# Minibinder mutations against a RimI-like acetylase

The target is a bacterial ribosomal protein S18 acetylase RimI-like enzyme.

Target sequence: MNPILLIEEDPAAPESALLMAELSTALEAITGDSGRTSFDVDDVRGPMACFVVARSASGAALGCGAFRPLQPGVAEIKRMYARHGTQGVGSAVLRYLEDEALALGYQAIWLETRLVNRRAVDFYEARGYQRIANYGKYIGNPLAVCFEKQLA

Starting binder: GLAEQKQKVRDTEQHVENFKQGINNVIDIAKRAKKYFEEVAKEASEADKDTFLALMDHQMGMWAKKVQELKEYLPEVKAELVRLRAIRDELQS

Co-folded model of the target and the binder:
Amino acid sequence: MNPILLIEEDPAAPESALLMAELSTALEAITGDSGRTSFDVDDVRGPMACFVVARSASGAALGCGAFRPLQPGVAEIKRMYARHGTQGVGSAVLRYLEDEALALGYQAIWLETRLVNRRAVDFYEARGYQRIANYGKYIGNPLAVCFEKQLA
Amino acid sequence: GLAEQKQKVRDTEQHVENFKQGINNVIDIAKRAKKYFEEVAKEASEADKDTFLALMDHQMGMWAKKVQELKEYLPEVKAELVRLRAIRDELQS
Repeated sequence: MNPILLIEEDPAAPESALLMAELSTALEAITGDSGRTSFDVDDVRGPMACFVVARSASGAALGCGAFRPLQPGVAEIKRMYARHGTQGVGSAVLRYLEDEALALGYQAIWLETRLVNRRAVDFYEARGYQRIANYGKYIGNPLAVCFEKQLA
Repeated sequence: GLAEQKQKVRDTEQHVENFKQGINNVIDIAKRAKKYFEEVAKEASEADKDTFLALMDHQMGMWAKKVQELKEYLPEVKAELVRLRAIRDELQS
């Protein structure tokens, strides 16, 4: 079995931008909203943040994900993406982000996705995420669903 | 108010401790990951081995950079705690 390598990389690098553009295109097709306006690459550059690319052993980019500080003890996941035709990449990215957030002392992960994005909703529910009240700019947005997972 | 300020102090005290522990945790993750990467590299195909080892070296460098940045940022977090405690003390007096 070929390993999936989780490599922390610069979110502004050209290949990172390409992956995130692919995600934006896919989200726009599913939800009508690319997600671009809710994400700033500088948010995921500090020592309490993380941007990771999943790569094959040959160096091929398979997907990505990130987290940023949201509030004390809470990291927010952003930009989760697995390229078409890959297997296990979303799970590998999510596990890496959860482990890194725990190591940095976060107590919980929060995230938002859209209700119509059933694949994303099912993905997080299967991995121990539970629905919470919408937070921040998602308050009052009936199209958004927000999730939490307690770490450790 | 005073109750809100006390909570800010407690949250920031926890944040300082988490920062200190985070430095050690990242070092420990890097040590365990290096051992795992070396074991996987022994079983990698010859065609992939050089690329795999280069990705490994990059990731070790990123964890080292994260440790250094956490060490440089820790004084700023401690300074914020001092300021928050001073505000709490004024509200109590």

Nothing here is measured: every structure and every effect on binding is a prediction.

## T51E

T51E is expected to hurt, so the starting design remains the reference. On binder helix 2, T51 rests against target loop residue S58, whereas the glutamate cannot be placed reliably. A short side chain may suit this spot better, though the uncertain placement limits any explanation.

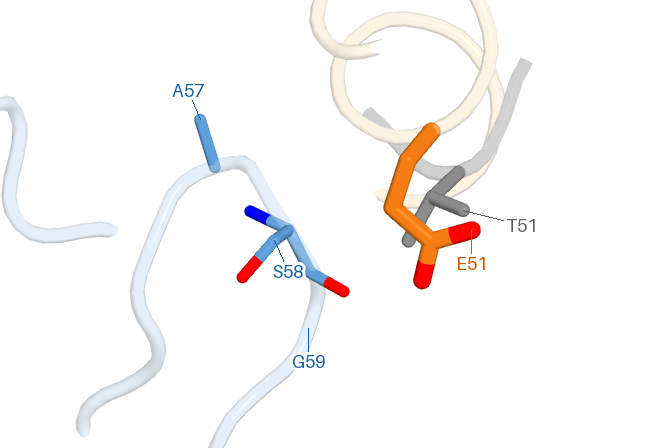
T51E, with the old side chain in gray, the new in orange, and target A57, S58 and G59 in blue. These views use one predicted model apiece and draw its polar contacts as dashes; the text follows the consensus of the predictions, so the two can differ.

## W63K

The W63K design is expected to be a much stronger binder and becomes the reference. The tryptophan on helix 2 lies against target Y96. Lysine instead hydrogen bonds to Y96 and forms salt bridges with target E8 and E100, so matching this acidic patch probably drives the gain. Elsewhere, binder V26 picks up target L104 and binder Q59 bonds to the target L6 backbone, while binder F19 loses target M48.

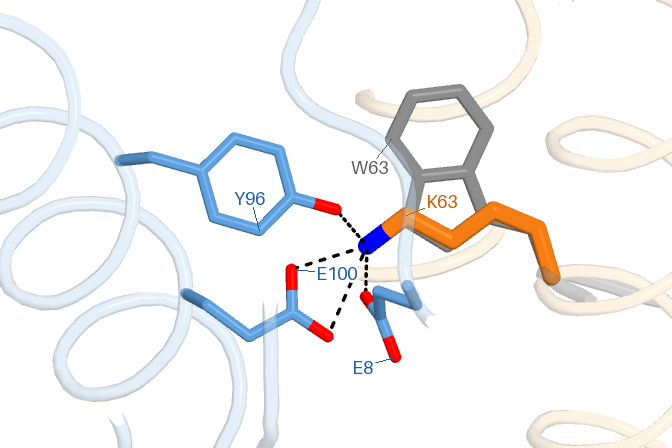
W63K beside target E8, Y96 and E100.

## K63R

With K63R, predicted binding is about the same, and K63 stays. Arginine retains the salt bridges to target E8 and E100 but drops the hydrogen bond to Y96. That suggests the positive charge matters more than the bond to the tyrosine.

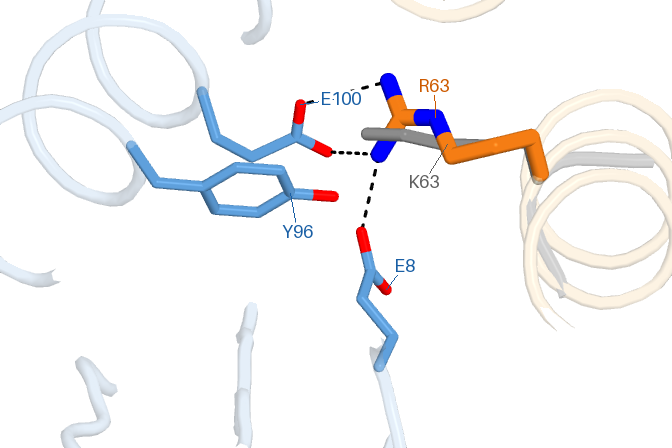
K63R with target E8, Y96 and E100.

## V26A

A weaker binder is expected from V26A, which is set aside. V26 on helix 1 makes a hydrophobic contact with target L104, while alanine has no consistent partner, probably because its methyl group cannot span the gap.

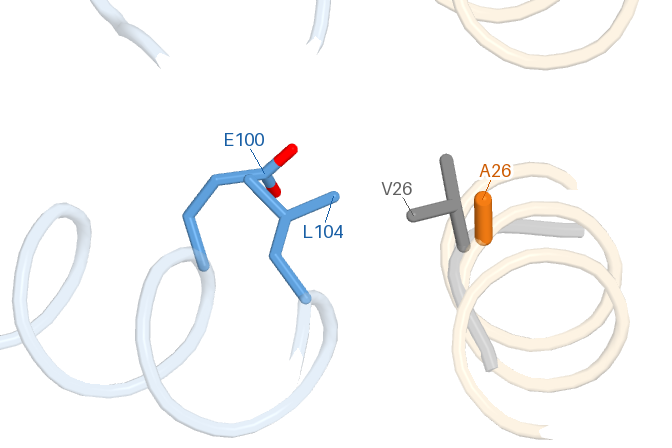
V26A near target E100 and L104.

## L55I

L55I is expected to hurt badly, and the reference keeps leucine. L55 on helix 2 sits against target strand residues I7 and R55. Isoleucine holds I7 but trades R55 for L5, and binder V40 and F52 lose target P3 and A57, respectively. The two side chains are isomers, so shape is the likely cause: branching next to the backbone may disturb how both helices seat.

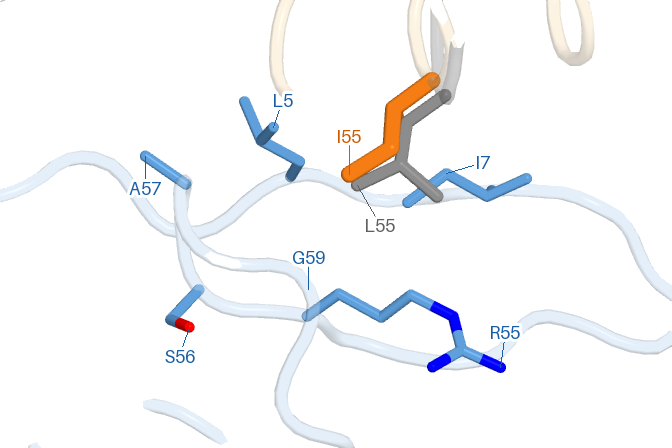
L55I among target residues including L5, I7, R55 and A57.

## Q59N

The Q59N design is expected to be a weaker binder than the reference and is dropped. Q59 on helix 2 touches target I7 and hydrogen bonds to the Y96 side chain and the L6 and E8 backbone. Asparagine keeps I7 and E8 but loses L6 and Y96. Being one methylene shorter, it apparently cannot bridge the target's strand and helix.

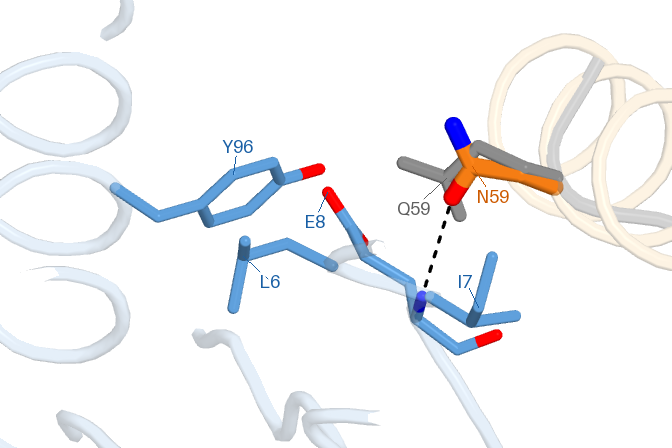
Q59N with target L6, I7, E8 and Y96.

## F52V

F52V is expected to help, making F52V/W63K the reference. Valine on helix 2 touches the same target residues as phenylalanine, L5 and A57. The difference lies nearby, where binder Y36 and V40 now reach target L5, although binder Q59 loses its bond to L6. Removing the bulky ring may let helix 1 settle closer to the strand.

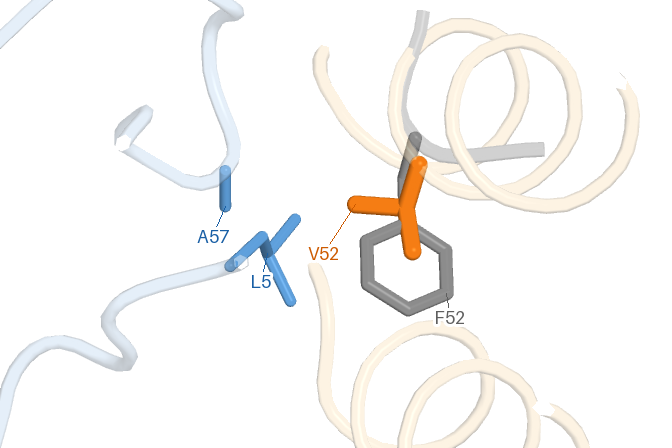
F52V next to target L5 and A57.

## F37E

Against this new reference, F37E is expected to give a weaker binder and is not kept. F37 on helix 1 covers target L5 and I7, while glutamate only grazes L5 through I7. A carboxylate is probably a poor replacement for an aromatic ring over these hydrophobic side chains.

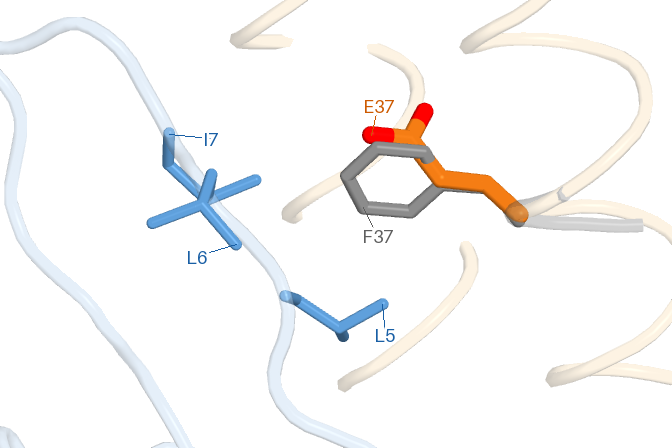
F37E alongside target L5, L6 and I7.

## L70I

The L70I mutation is expected to hurt, so L70 stays. Leucine on helix 2 meets target loop residue P47, whereas isoleucine contacts target L104 instead. Binder V26 and I29 also lose target L104 and A103, respectively, suggesting that the altered branching disrupts neighboring packing.

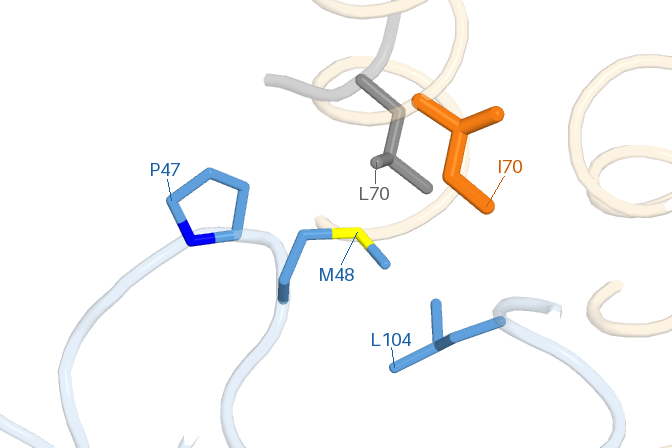
L70I with target P47, M48 and L104.

## K63E

Reversing the charge with K63E is expected to make a weaker binder, and lysine is retained. Glutamate still hydrogen bonds to target Y96, but it puts a negative charge beside E8 and E100 where the salt bridges were. Together with K63R, this points to charge as the main requirement here.

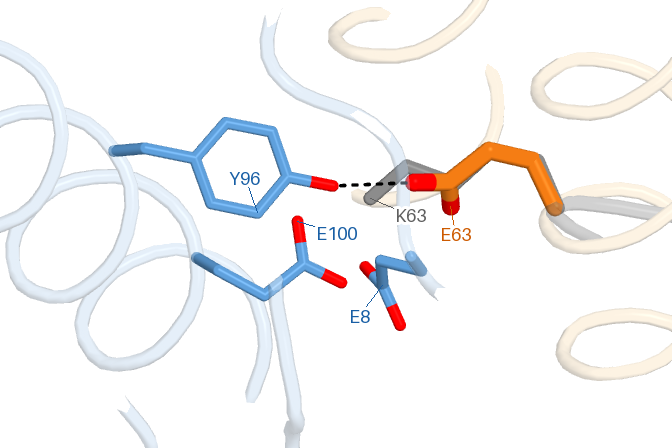
K63E near target E8, Y96 and E100.

## Y36E

Y36E is expected to be roughly neutral, leaving the reference unchanged. The tyrosine on helix 1 touches target L5, and glutamate makes no lasting contact. This contact therefore seems dispensable, and is unlikely to explain the benefit of F52V by itself.

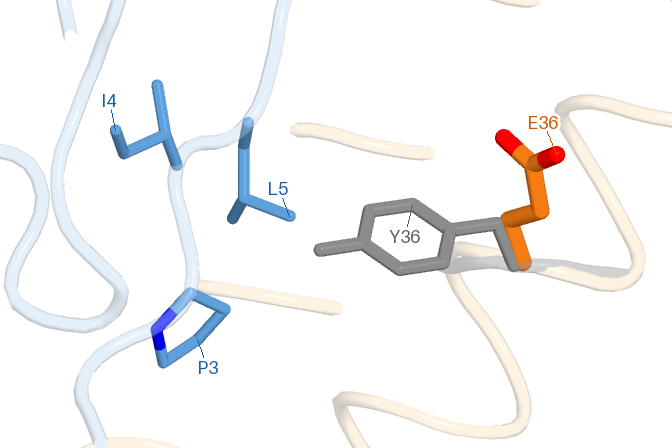
Y36E beside target P3, I4 and L5.

## Q59F

Q59F is expected to hurt and is not carried forward. The ring lies against target I7 and Y96 but cannot make glutamine's hydrogen bonds to Y96 and the E8 backbone. Binder H58 loses its own bond to that backbone too. As with Q59N, extra packing nearby does not appear to repay the lost polar contacts.

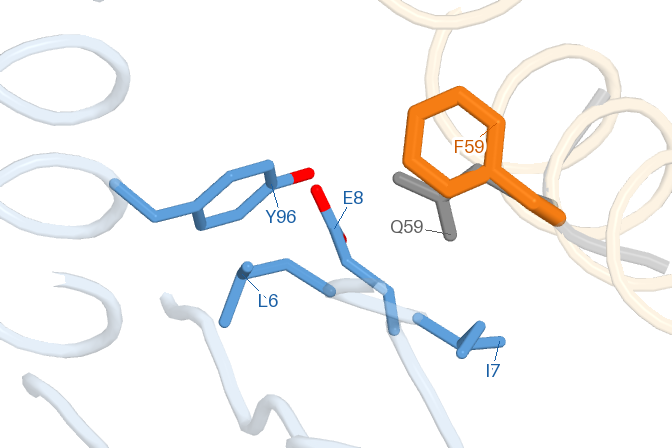
Q59F among target L6, I7, E8 and Y96.

## L70F

The L70F design is expected to be a weaker binder, so leucine stays again. Phenylalanine keeps target P47 and adds M48 and L104, but binder V26 loses L104. Both replacements at position 70 reach L104 as V26 leaves it, hinting at crowding. Touching more of the target need not mean a better fit.

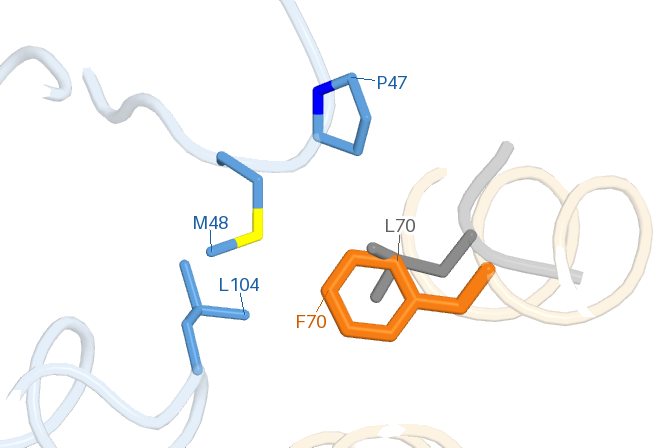
L70F next to target P47, M48 and L104.

## F19I

A stronger binder is expected from F19I, which joins the reference. F19 on helix 1 has no stable target contact at this stage, and isoleucine only brushes target M48. Binder D11 and N18 gain target P72 and G105, respectively, while binder K66 exchanges its salt bridge with target E8 for a bond to the G46 backbone. Binder V26 and I29 lose target L104 and A103. The binder may be shifting slightly, but these mixed changes do not clearly explain the gain.

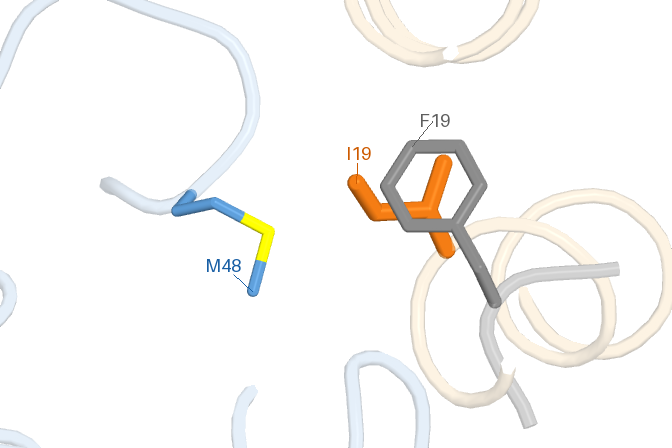
F19I with target M48.

## E69Q

E69Q is expected to make little difference, and the reference keeps E69. Both side chains contact target P47 from helix 2. Glutamine adds a hydrogen bond to the target R45 backbone while binder D11 loses target P72; these changes may cancel, or both may be minor.

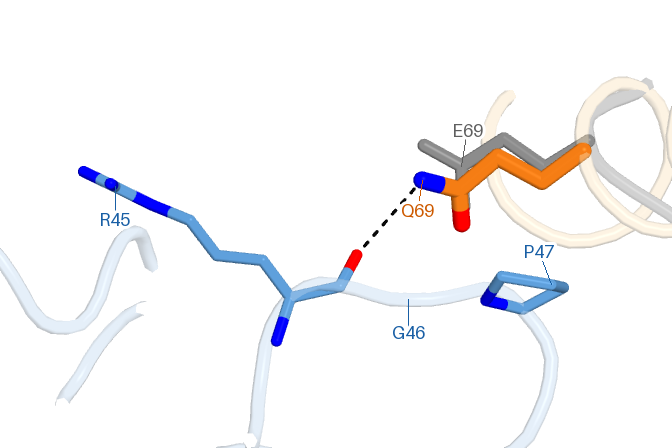
E69Q alongside target R45, G46 and P47.

## F19I/F52V/W63K

The best design overall carries F19I/F52V/W63K. It is expected to be a much stronger binder than the start, and its interface is modelled with confidence.

Final binder: GLAEQKQKVRDTEQHVENIKQGINNVIDIAKRAKKYFEEVAKEASEADKDTVLALMDHQMGMKAKKVQELKEYLPEVKAELVRLRAIRDELQS

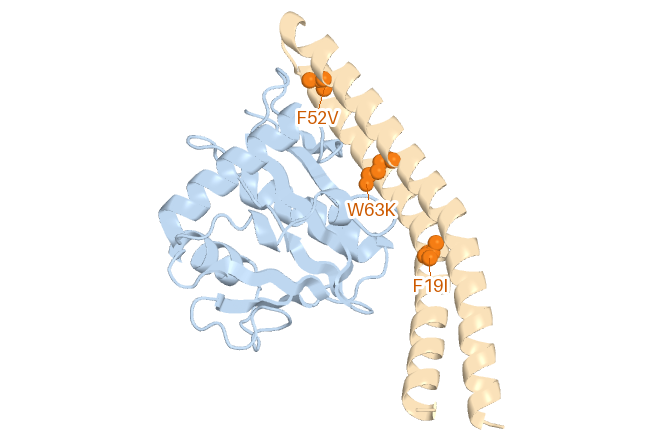
The final complex, with the target in pale blue, the binder in pale orange and the F19I/F52V/W63K side chains as orange spheres.

## What this target wants from a binder

The predictions favor an interface carried mainly by binder helix 2. Position 63 wants a positive charge, lysine or arginine, facing target E8 and E100. Position 59 does best with glutamine, which can hydrogen bond to both target Y96 and the E8 backbone.

Around this polar center, the predictions favor hydrophobic residues of the appropriate shape: binder F37 over target L5 and I7, binder L55 against target I7 and R55, and binder L70 at target P47. Valine at 52 and isoleucine at 19 are preferred to phenylalanine, while positions 36 and 69 tolerate the mutations tried.

The changes to avoid in the binder are glutamate at 37, 51 or 63, alanine at 26, a shorter amide or a ring at 59, isoleucine or phenylalanine at 70, and especially isoleucine at 55.